Client: The target is a YhcH/YjgK/YiaL family protein from Parachlamydiaceae: MIIDDLSHANRYLPIHPLFKEAFEFILRAHTQSLPPQKIYLKDERLIAIVEAREGRKRGEVPLEAHKKYIDMQYTLSGQEEIGWKWKGECQHFSEPYQDERDIMFFSDQPSLWIPMVKNKFVIFFPEDAHAPFVSNEHINKIIVKIAIE

The starting antibody Fv is: VH: DVQLQESGPSLVKPSQTLSLTCSVTGDIDSFDPWSWIRKFPGNRLEYMGYVLNKPLLNYNPSLKSRISITRDTSKNQYYLDLNSVTTEDTATYYCANDVLQYWGQGTLVTVSA VL: DIVLTQSPATLSVTPGNSVSLSCRASQSVYSLLHWYQQKSHESPRLLIKAADQRLSGIPSRFSGSGSGTDFTLSINSVETEDFGMYFCQQSLSSNLTFGGGTKLEIK

Predicted structure:
Amino acid sequence: MIIDDLSHANRYLPIHPLFKEAFEFILRAHTQSLPPQKIYLKDERLIAIVEAREGRKRGEVPLEAHKKYIDMQYTLSGQEEIGWKWKGECQHFSEPYQDERDIMFFSDQPSLWIPMVKNKFVIFFPEDAHAPFVSNEHINKIIVKIAIE
Amino acid sequence: DVQLQESGPSLVKPSQTLSLTCSVTGDIDSFDPWSWIRKFPGNRLEYMGYVLNKPLLNYNPSLKSRISITRDTSKNQYYLDLNSVTTEDTATYYCANDVLQYWGQGTLVTVSA
Amino acid sequence: DIVLTQSPATLSVTPGNSVSLSCRASQSVYSLLHWYQQKSHESPRLLIKAADQRLSGIPSRFSGSGSGTDFTLSINSVETEDFGMYFCQQSLSSNLTFGGGTKLEIK
Repeated sequence: MIIDDLSHANRYLPIHPLFKEAFEFILRAHTQSLPPQKIYLKDERLIAIVEAREGRKRGEVPLEAHKKYIDMQYTLSGQEEIGWKWKGECQHFSEPYQDERDIMFFSDQPSLWIPMVKNKFVIFFPEDAHAPFVSNEHINKIIVKIAIE
Repeated sequence: DVQLQESGPSLVKPSQTLSLTCSVTGDIDSFDPWSWIRKFPGNRLEYMGYVLNKPLLNYNPSLKSRISITRDTSKNQYYLDLNSVTTEDTATYYCANDVLQYWGQGTLVTVSA
Repeated sequence: DIVLTQSPATLSVTPGNSVSLSCRASQSVYSLLHWYQQKSHESPRLLIKAADQRLSGIPSRFSGSGSGTDFTLSINSVETEDFGMYFCQQSLSSNLTFGGGTKLEIK
């Protein structure tokens, strides 16, 4: 897991060839108030998801993880918290891996909670189980999915 | 309020480097892209590129071999260098910020012998 | 490059009438399409961002619509200060591109 300020984005560009475009999209889009939609920036290899929904309570949000994609997440509006736990410590599937959705769910409790403040981004690798959209507010956010291959 | 002001020469000879400065005053988000745009005779707009933080920048592919966009955060200034100019580079040059929301007044640059 | 085609190139209108300006993209730009006004001797001014989001301080007679490849800027009851150039611009690609513009002039 990586959590940092957008001003430090250049530190992480060597990790994946598509990180530069992922950060550039967030930087272009974060002031544009885009409607919820799915944008294919480079076919299935780089996908931007603009998502909006009512926040949920900590106890209502299972940990999720992915196998095929890295998640880069940025909260546009609302006070979001994201729960995190190392997948290797998750002991209880609530839903097994679904290949067509690239997702699995765990009922384990997060090890920590990340407050998403202005200019903060988080990167979740496949080993990072996360519980997003925790808030008392309506949340708007960008999720950029970066294919591992 | 945010104010952007271009400055530099109004006349440049062919084969020389065109160098412009954008001076910024006011309260802006330091994470927004700083862009250069030019308007040719005949009202055609061309996006030239942007800089945010090194090495986070992007140049128009048609200019990539000739262009450099840089910043000096201590002076609140952004710079455009366009090498090897020709008469076809005659245009009004603008700096802009926040995905082209804030624009300078523009500066006309004529490339002529 | 993503090509934006604006039509008509020139639009003559009597003040008080309504007009629509067209922008067509060579591929889907989703909602990442923006509209600018440029009057004589002025810098471009952003009117509408993200297809339909009017900026603060822009008169309500301006509205944007569309998604994907086809976009429209509408001006209800054109006023004399509205004459000038109108450009569309896409931000889907890091290589931002503009349309060729529509000149709005008095009939």

Consultant: Every structure and binding outcome here is a prediction, with no measurement behind it.

Client: Numbering sequentially along each chain, what happens with light Q53T in CDR-L2 plus light S93T in CDR-L3?

Consultant: Predicted affinity rises, and this mutant becomes the parent sequence. Light Q53 packs against target S33 and hydrogen-bonds to its backbone, whereas the shorter threonine only grazes it. Light 93 hardly reaches target R28 in either form. Elsewhere, heavy F31 gains contact with target L27, but these changes don't clearly explain the gain or single out either swap.

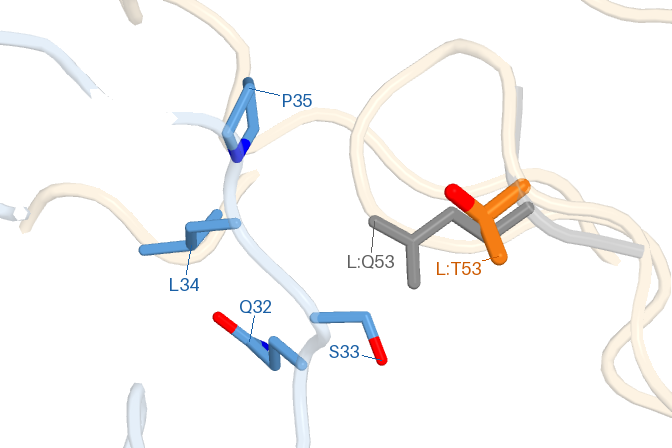
Light Q53T beside target Q32, S33 and L34, with the old side chain gray, the new one orange and the target blue. Each close-up shows one of several predicted models, with close polar atoms joined by dashes; the text goes by what most predictions agree on, which may be fewer bonds.

Client: What about light Y30K in CDR-L1?

Consultant: Predicted affinity falls sharply, so tyrosine stays. Its ring rests on target I39 and it hydrogen-bonds to the backbone of target Y40, while the mutant has no reliably modelled pose. A flexible, charged lysine probably cannot replace that flat packing surface.

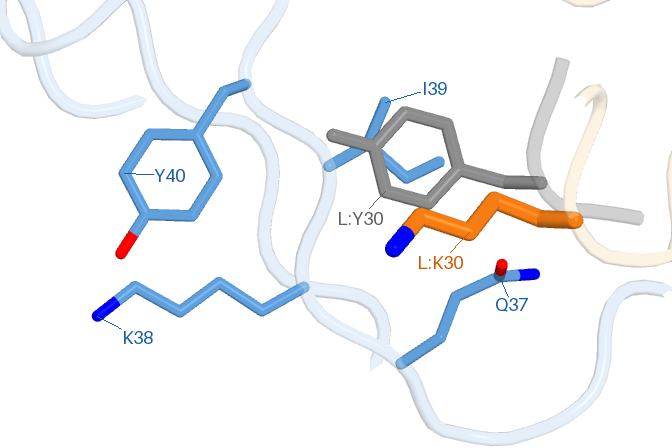
Light Y30K near target K38, I39 and Y40.

Client: And heavy L56Y in CDR-H2 with light S31G in CDR-L1?

Consultant: This is a much poorer predicted binder, and it is dropped. In the parent sequence, heavy L56 lies against target A9 and L13, while light S31 touches target P35 and hydrogen-bonds to target Q37. The mutant cannot be placed with confidence. Tyrosine may crowd its site and glycine removes a hydroxyl, so either could be responsible.

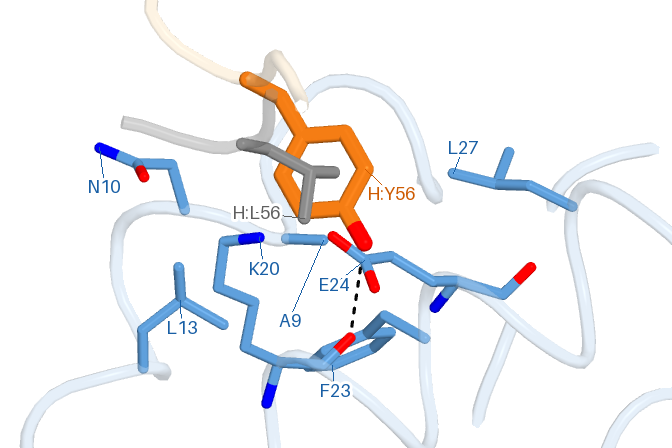
Heavy L56Y among target A9, N10, L13 and L27.

Client: How do heavy F31L in CDR-H1 and light S31T fare?

Consultant: They come out ahead in the prediction, and both join the parent sequence. Heavy F31 contacts target L27, H30 and N119; leucine keeps the last and trades the others for target L6 and S7. Light T31 preserves serine's contacts with target P35 and Q37 while adding a methyl group. Either side chain may fit more snugly, but their effects can't be separated.

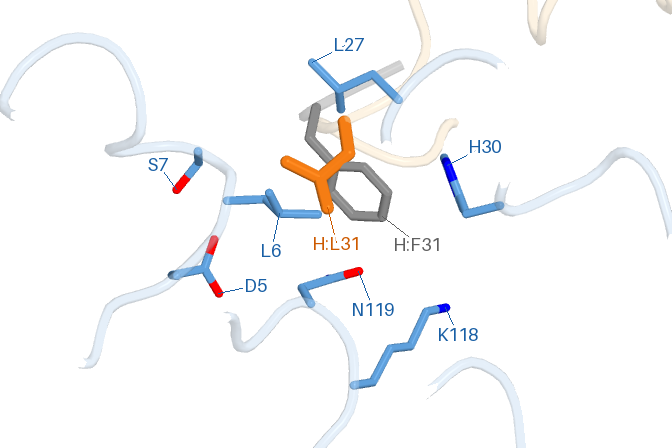
Heavy F31L with target L6, S7, L27, H30 and N119.

Client: What does light Y30F do?

Consultant: Predicted binding is reduced, and the swap is not kept. Phenylalanine packs against target I39 and Y40, and light L32 also reaches target I39, but the hydrogen bond to the backbone of target Y40 disappears. Since only the hydroxyl is removed, that bond seems worth more than the added packing.

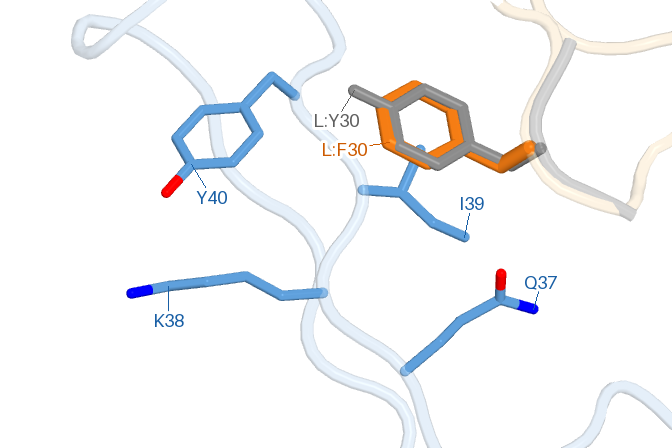
Light Y30F next to target I39 and Y40.

Client: What about heavy D98L in CDR-H3?

Consultant: The swap is predicted to be helpful and is carried forward. Aspartate only brushes target T31, whereas leucine settles against target L27 and R28, and heavy L56 also gains target L27. The cost is at target Q32, which loses its contact with light H34 and its hydrogen bonds from both that residue and light S91. Replacing a little-used charge with nonpolar packing apparently outweighs this.

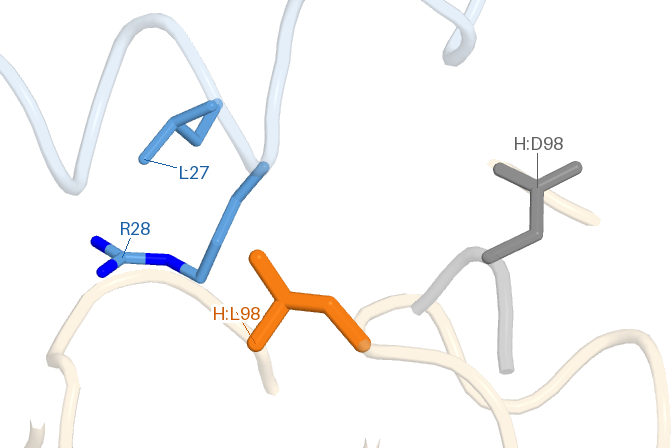
Heavy D98L by target L27 and R28, with the old binder laid onto the new pose.

Client: And heavy L31N in CDR-H1?

Consultant: Predicted binding is essentially unchanged, so the parent sequence keeps leucine. Of leucine's contacts with target L6, S7 and N119, asparagine retains only the serine. Hydrophobic packing here seems to contribute little.

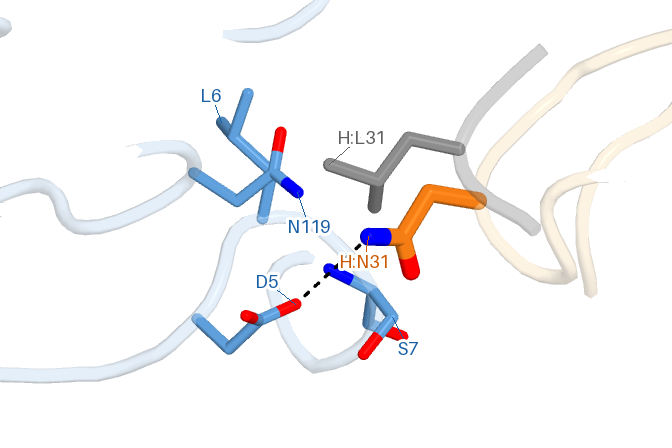
Heavy L31N alongside target L6, S7 and N119.

Client: How about heavy Y50R in CDR-H2 with light S91T in CDR-L3?

Consultant: The mutant comes out far behind in the prediction and is set aside. Heavy Y50 packs against target E24 and hydrogen-bonds to it, while light S91 bonds through its backbone to target R28. No trustworthy pose emerges after the swaps. Arginine might seem a natural partner for glutamate, but it lacks the ring and could be repelled by target R28. The branched threonine could also be at fault.

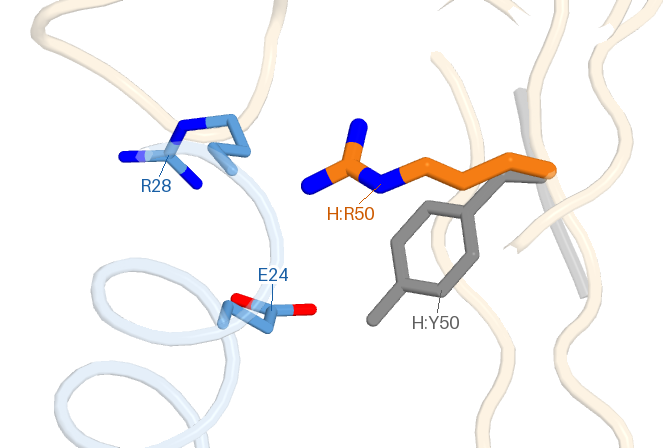
Heavy Y50R near target E24 and R28, with the mutant laid onto the earlier design's pose.

Client: What comes of light T31Q in CDR-L1 and light S94L in CDR-L3?

Consultant: The pair is predicted to be very harmful, and neither is kept. Light Q31 still touches target P35 but loses the hydrogen bond to target Q37, perhaps through its extra length. Light L94 replaces hydrogen bonds to target E24 and R28 with packing alone. Heavy K54 also loses its bond to target N10, and heavy L56 exchanges target L27 for E24. The lost polar contacts are a plausible cause, though blame can't be assigned to one swap.

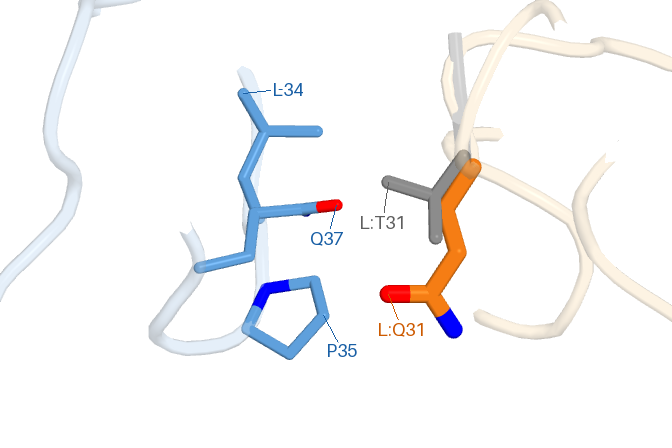
Light T31Q with target L34, P35 and Q37.

Client: And heavy L52F plus heavy L56F, both in CDR-H2?

Consultant: They come out about level in the prediction, so both leucines remain. Heavy F52 keeps target L27 and adds target S7. Heavy F56 spreads beyond target L13 and L27 to target A9, N10, K20, F23 and E24, while heavy P55 loses target L13. The surface appears to accept larger rings without rewarding them.

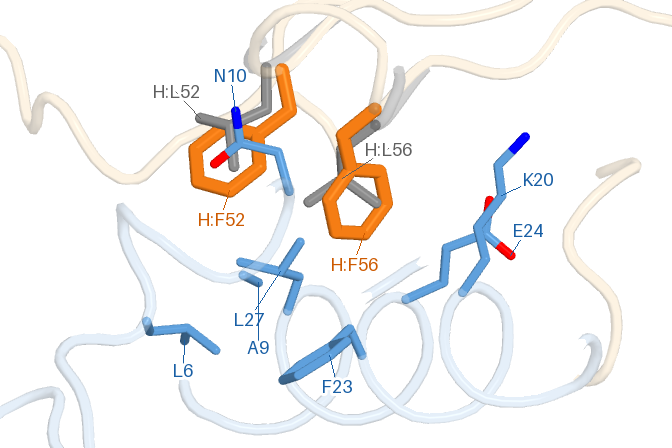
Heavy L56F and L52F among target A9, N10, K20, F23, E24 and L27.

Client: What about light L92K with light S94V, both in CDR-L3?

Consultant: Together they are predicted to be harmless, but bring no gain and aren't adopted. Light 92 still bonds to target R28 through its backbone, which needs no particular side chain. Light V94 gives up serine's hydrogen bonds to target E24 and R28 and simply leans on the glutamate. Those bonds look dispensable here, so the earlier T31Q and S94L result may owe more to glutamine or to leucine's size.

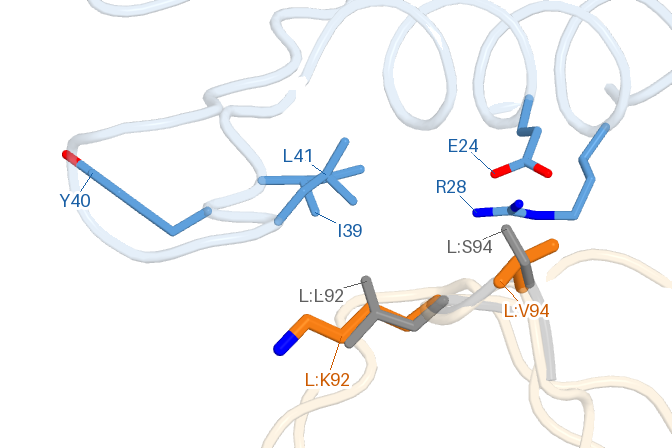
Light L92K and S94V with target E24, R28 and Y40.

Client: How do heavy K54R and heavy N58I in CDR-H2 fare?

Consultant: Predicted affinity falls, and the parent sequence stands. Heavy 54 keeps its backbone bond to target N10. Heavy N58 only skims target K20 and E24, whereas isoleucine presses against that glutamate. Meanwhile heavy Y50 loses both its bond and its packing with target E24, and heavy L56 loses target L27. Isoleucine may be displacing a more useful partner, though it isn't tested alone.

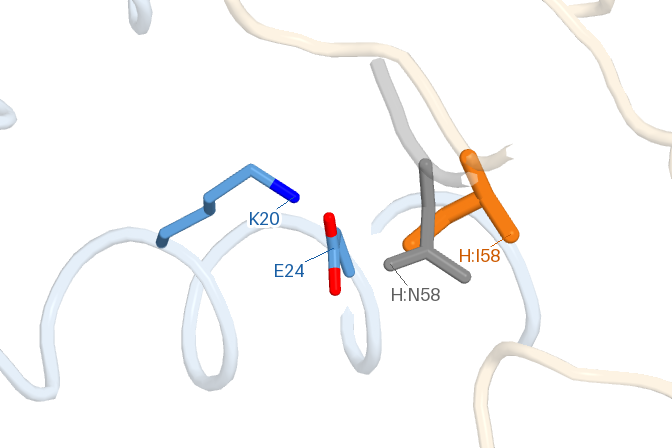
Heavy N58I beside target K20 and E24.

Client: What of heavy P55M in CDR-H2 with light S91W in CDR-L3?

Consultant: Predicted affinity holds roughly steady, and neither swap is carried forward. Light W91 keeps the backbone bond to target R28 and adds packing against target R28, A29, Q32 and L34. Heavy 55 moves from target L13 to N10, and heavy L56 gains target K20. However, heavy N53 loses its hold on target S7 and N10, and heavy K54 its bond to target N10. Gains and losses may cancel.

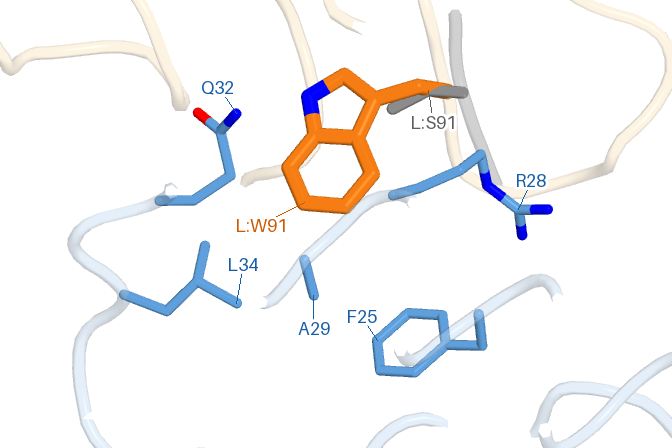
Light S91W among target R28, A29, Q32 and L34.

Client: And heavy L31D in CDR-H1?

Consultant: It is neither a better nor a poorer predicted binder, so leucine stays. Aspartate keeps target S7, loses target L6 and N119, and sits near the likewise negative target D5. Tolerating even that suggests a permissive position, perhaps open to solvent.

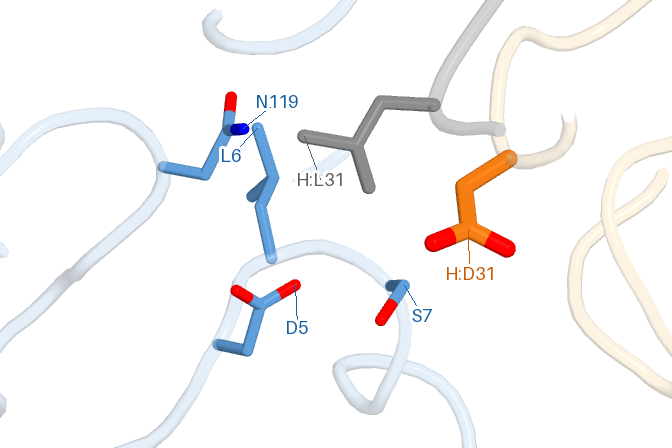
Heavy L31D near target D5, L6, S7 and N119.

Client: What does heavy N58R in CDR-H2 do?

Consultant: Predicted binding is about the same, and asparagine is retained. Where asparagine scarcely reaches the target, arginine packs against target E24 and forms a salt bridge with it. It also approaches the positive target K20, which may offset the attraction.

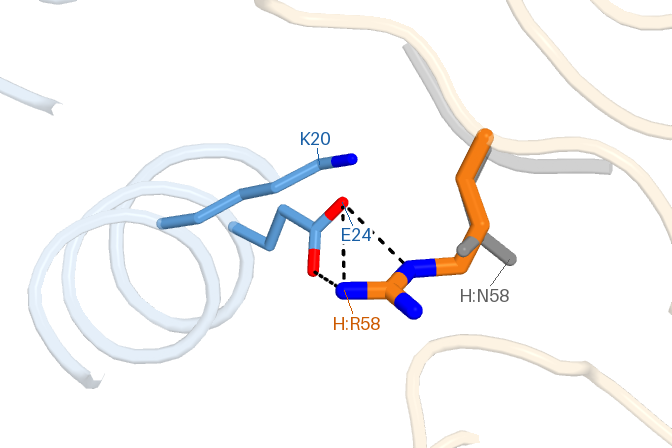
Heavy N58R with target K20 and E24.

Client: Which design is best overall?

Consultant: The one carrying heavy F31L and D98L with light S31T, Q53T and S93T, a far better predicted binder than the start: VH: DVQLQESGPSLVKPSQTLSLTCSVTGDIDSLDPWSWIRKFPGNRLEYMGYVLNKPLLNYNPSLKSRISITRDTSKNQYYLDLNSVTTEDTATYYCANLVLQYWGQGTLVTVSA VL: DIVLTQSPATLSVTPGNSVSLSCRASQSVYTLLHWYQQKSHESPRLLIKAADTRLSGIPSRFSGSGSGTDFTLSINSVETEDFGMYFCQQSLTSNLTFGGGTKLEIK

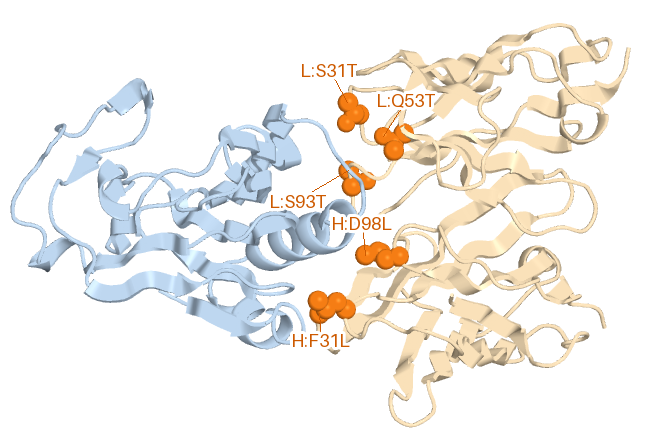
The whole final complex, with the target pale blue, the binder pale orange and side chains that differ from the start as orange spheres.

Client: So what does this target want from a binder?

Consultant: The predictions favor a nonpolar side chain such as leucine at heavy 98, against target L27 and R28, and tyrosine at light 30, with its ring on target I39 and its hydroxyl on the backbone of target Y40. Single swaps support both. Paired swaps suggest, less firmly, a small hydroxyl-bearing residue at light 31 for target Q37, and an undisturbed heavy Y50 at target E24. Leucine suffices at heavy 52 and 56 for the patch around target L13 and L27, while heavy 31 accepts nonpolar, polar or acidic residues.

They argue against removing the hydroxyl at light 30 or 31, against crowding heavy Y50 away from its partner, and possibly against leucine at light 94. Extra aromatic bulk, or a salt bridge placed beside a like charge, brings no predicted gain in these mutants.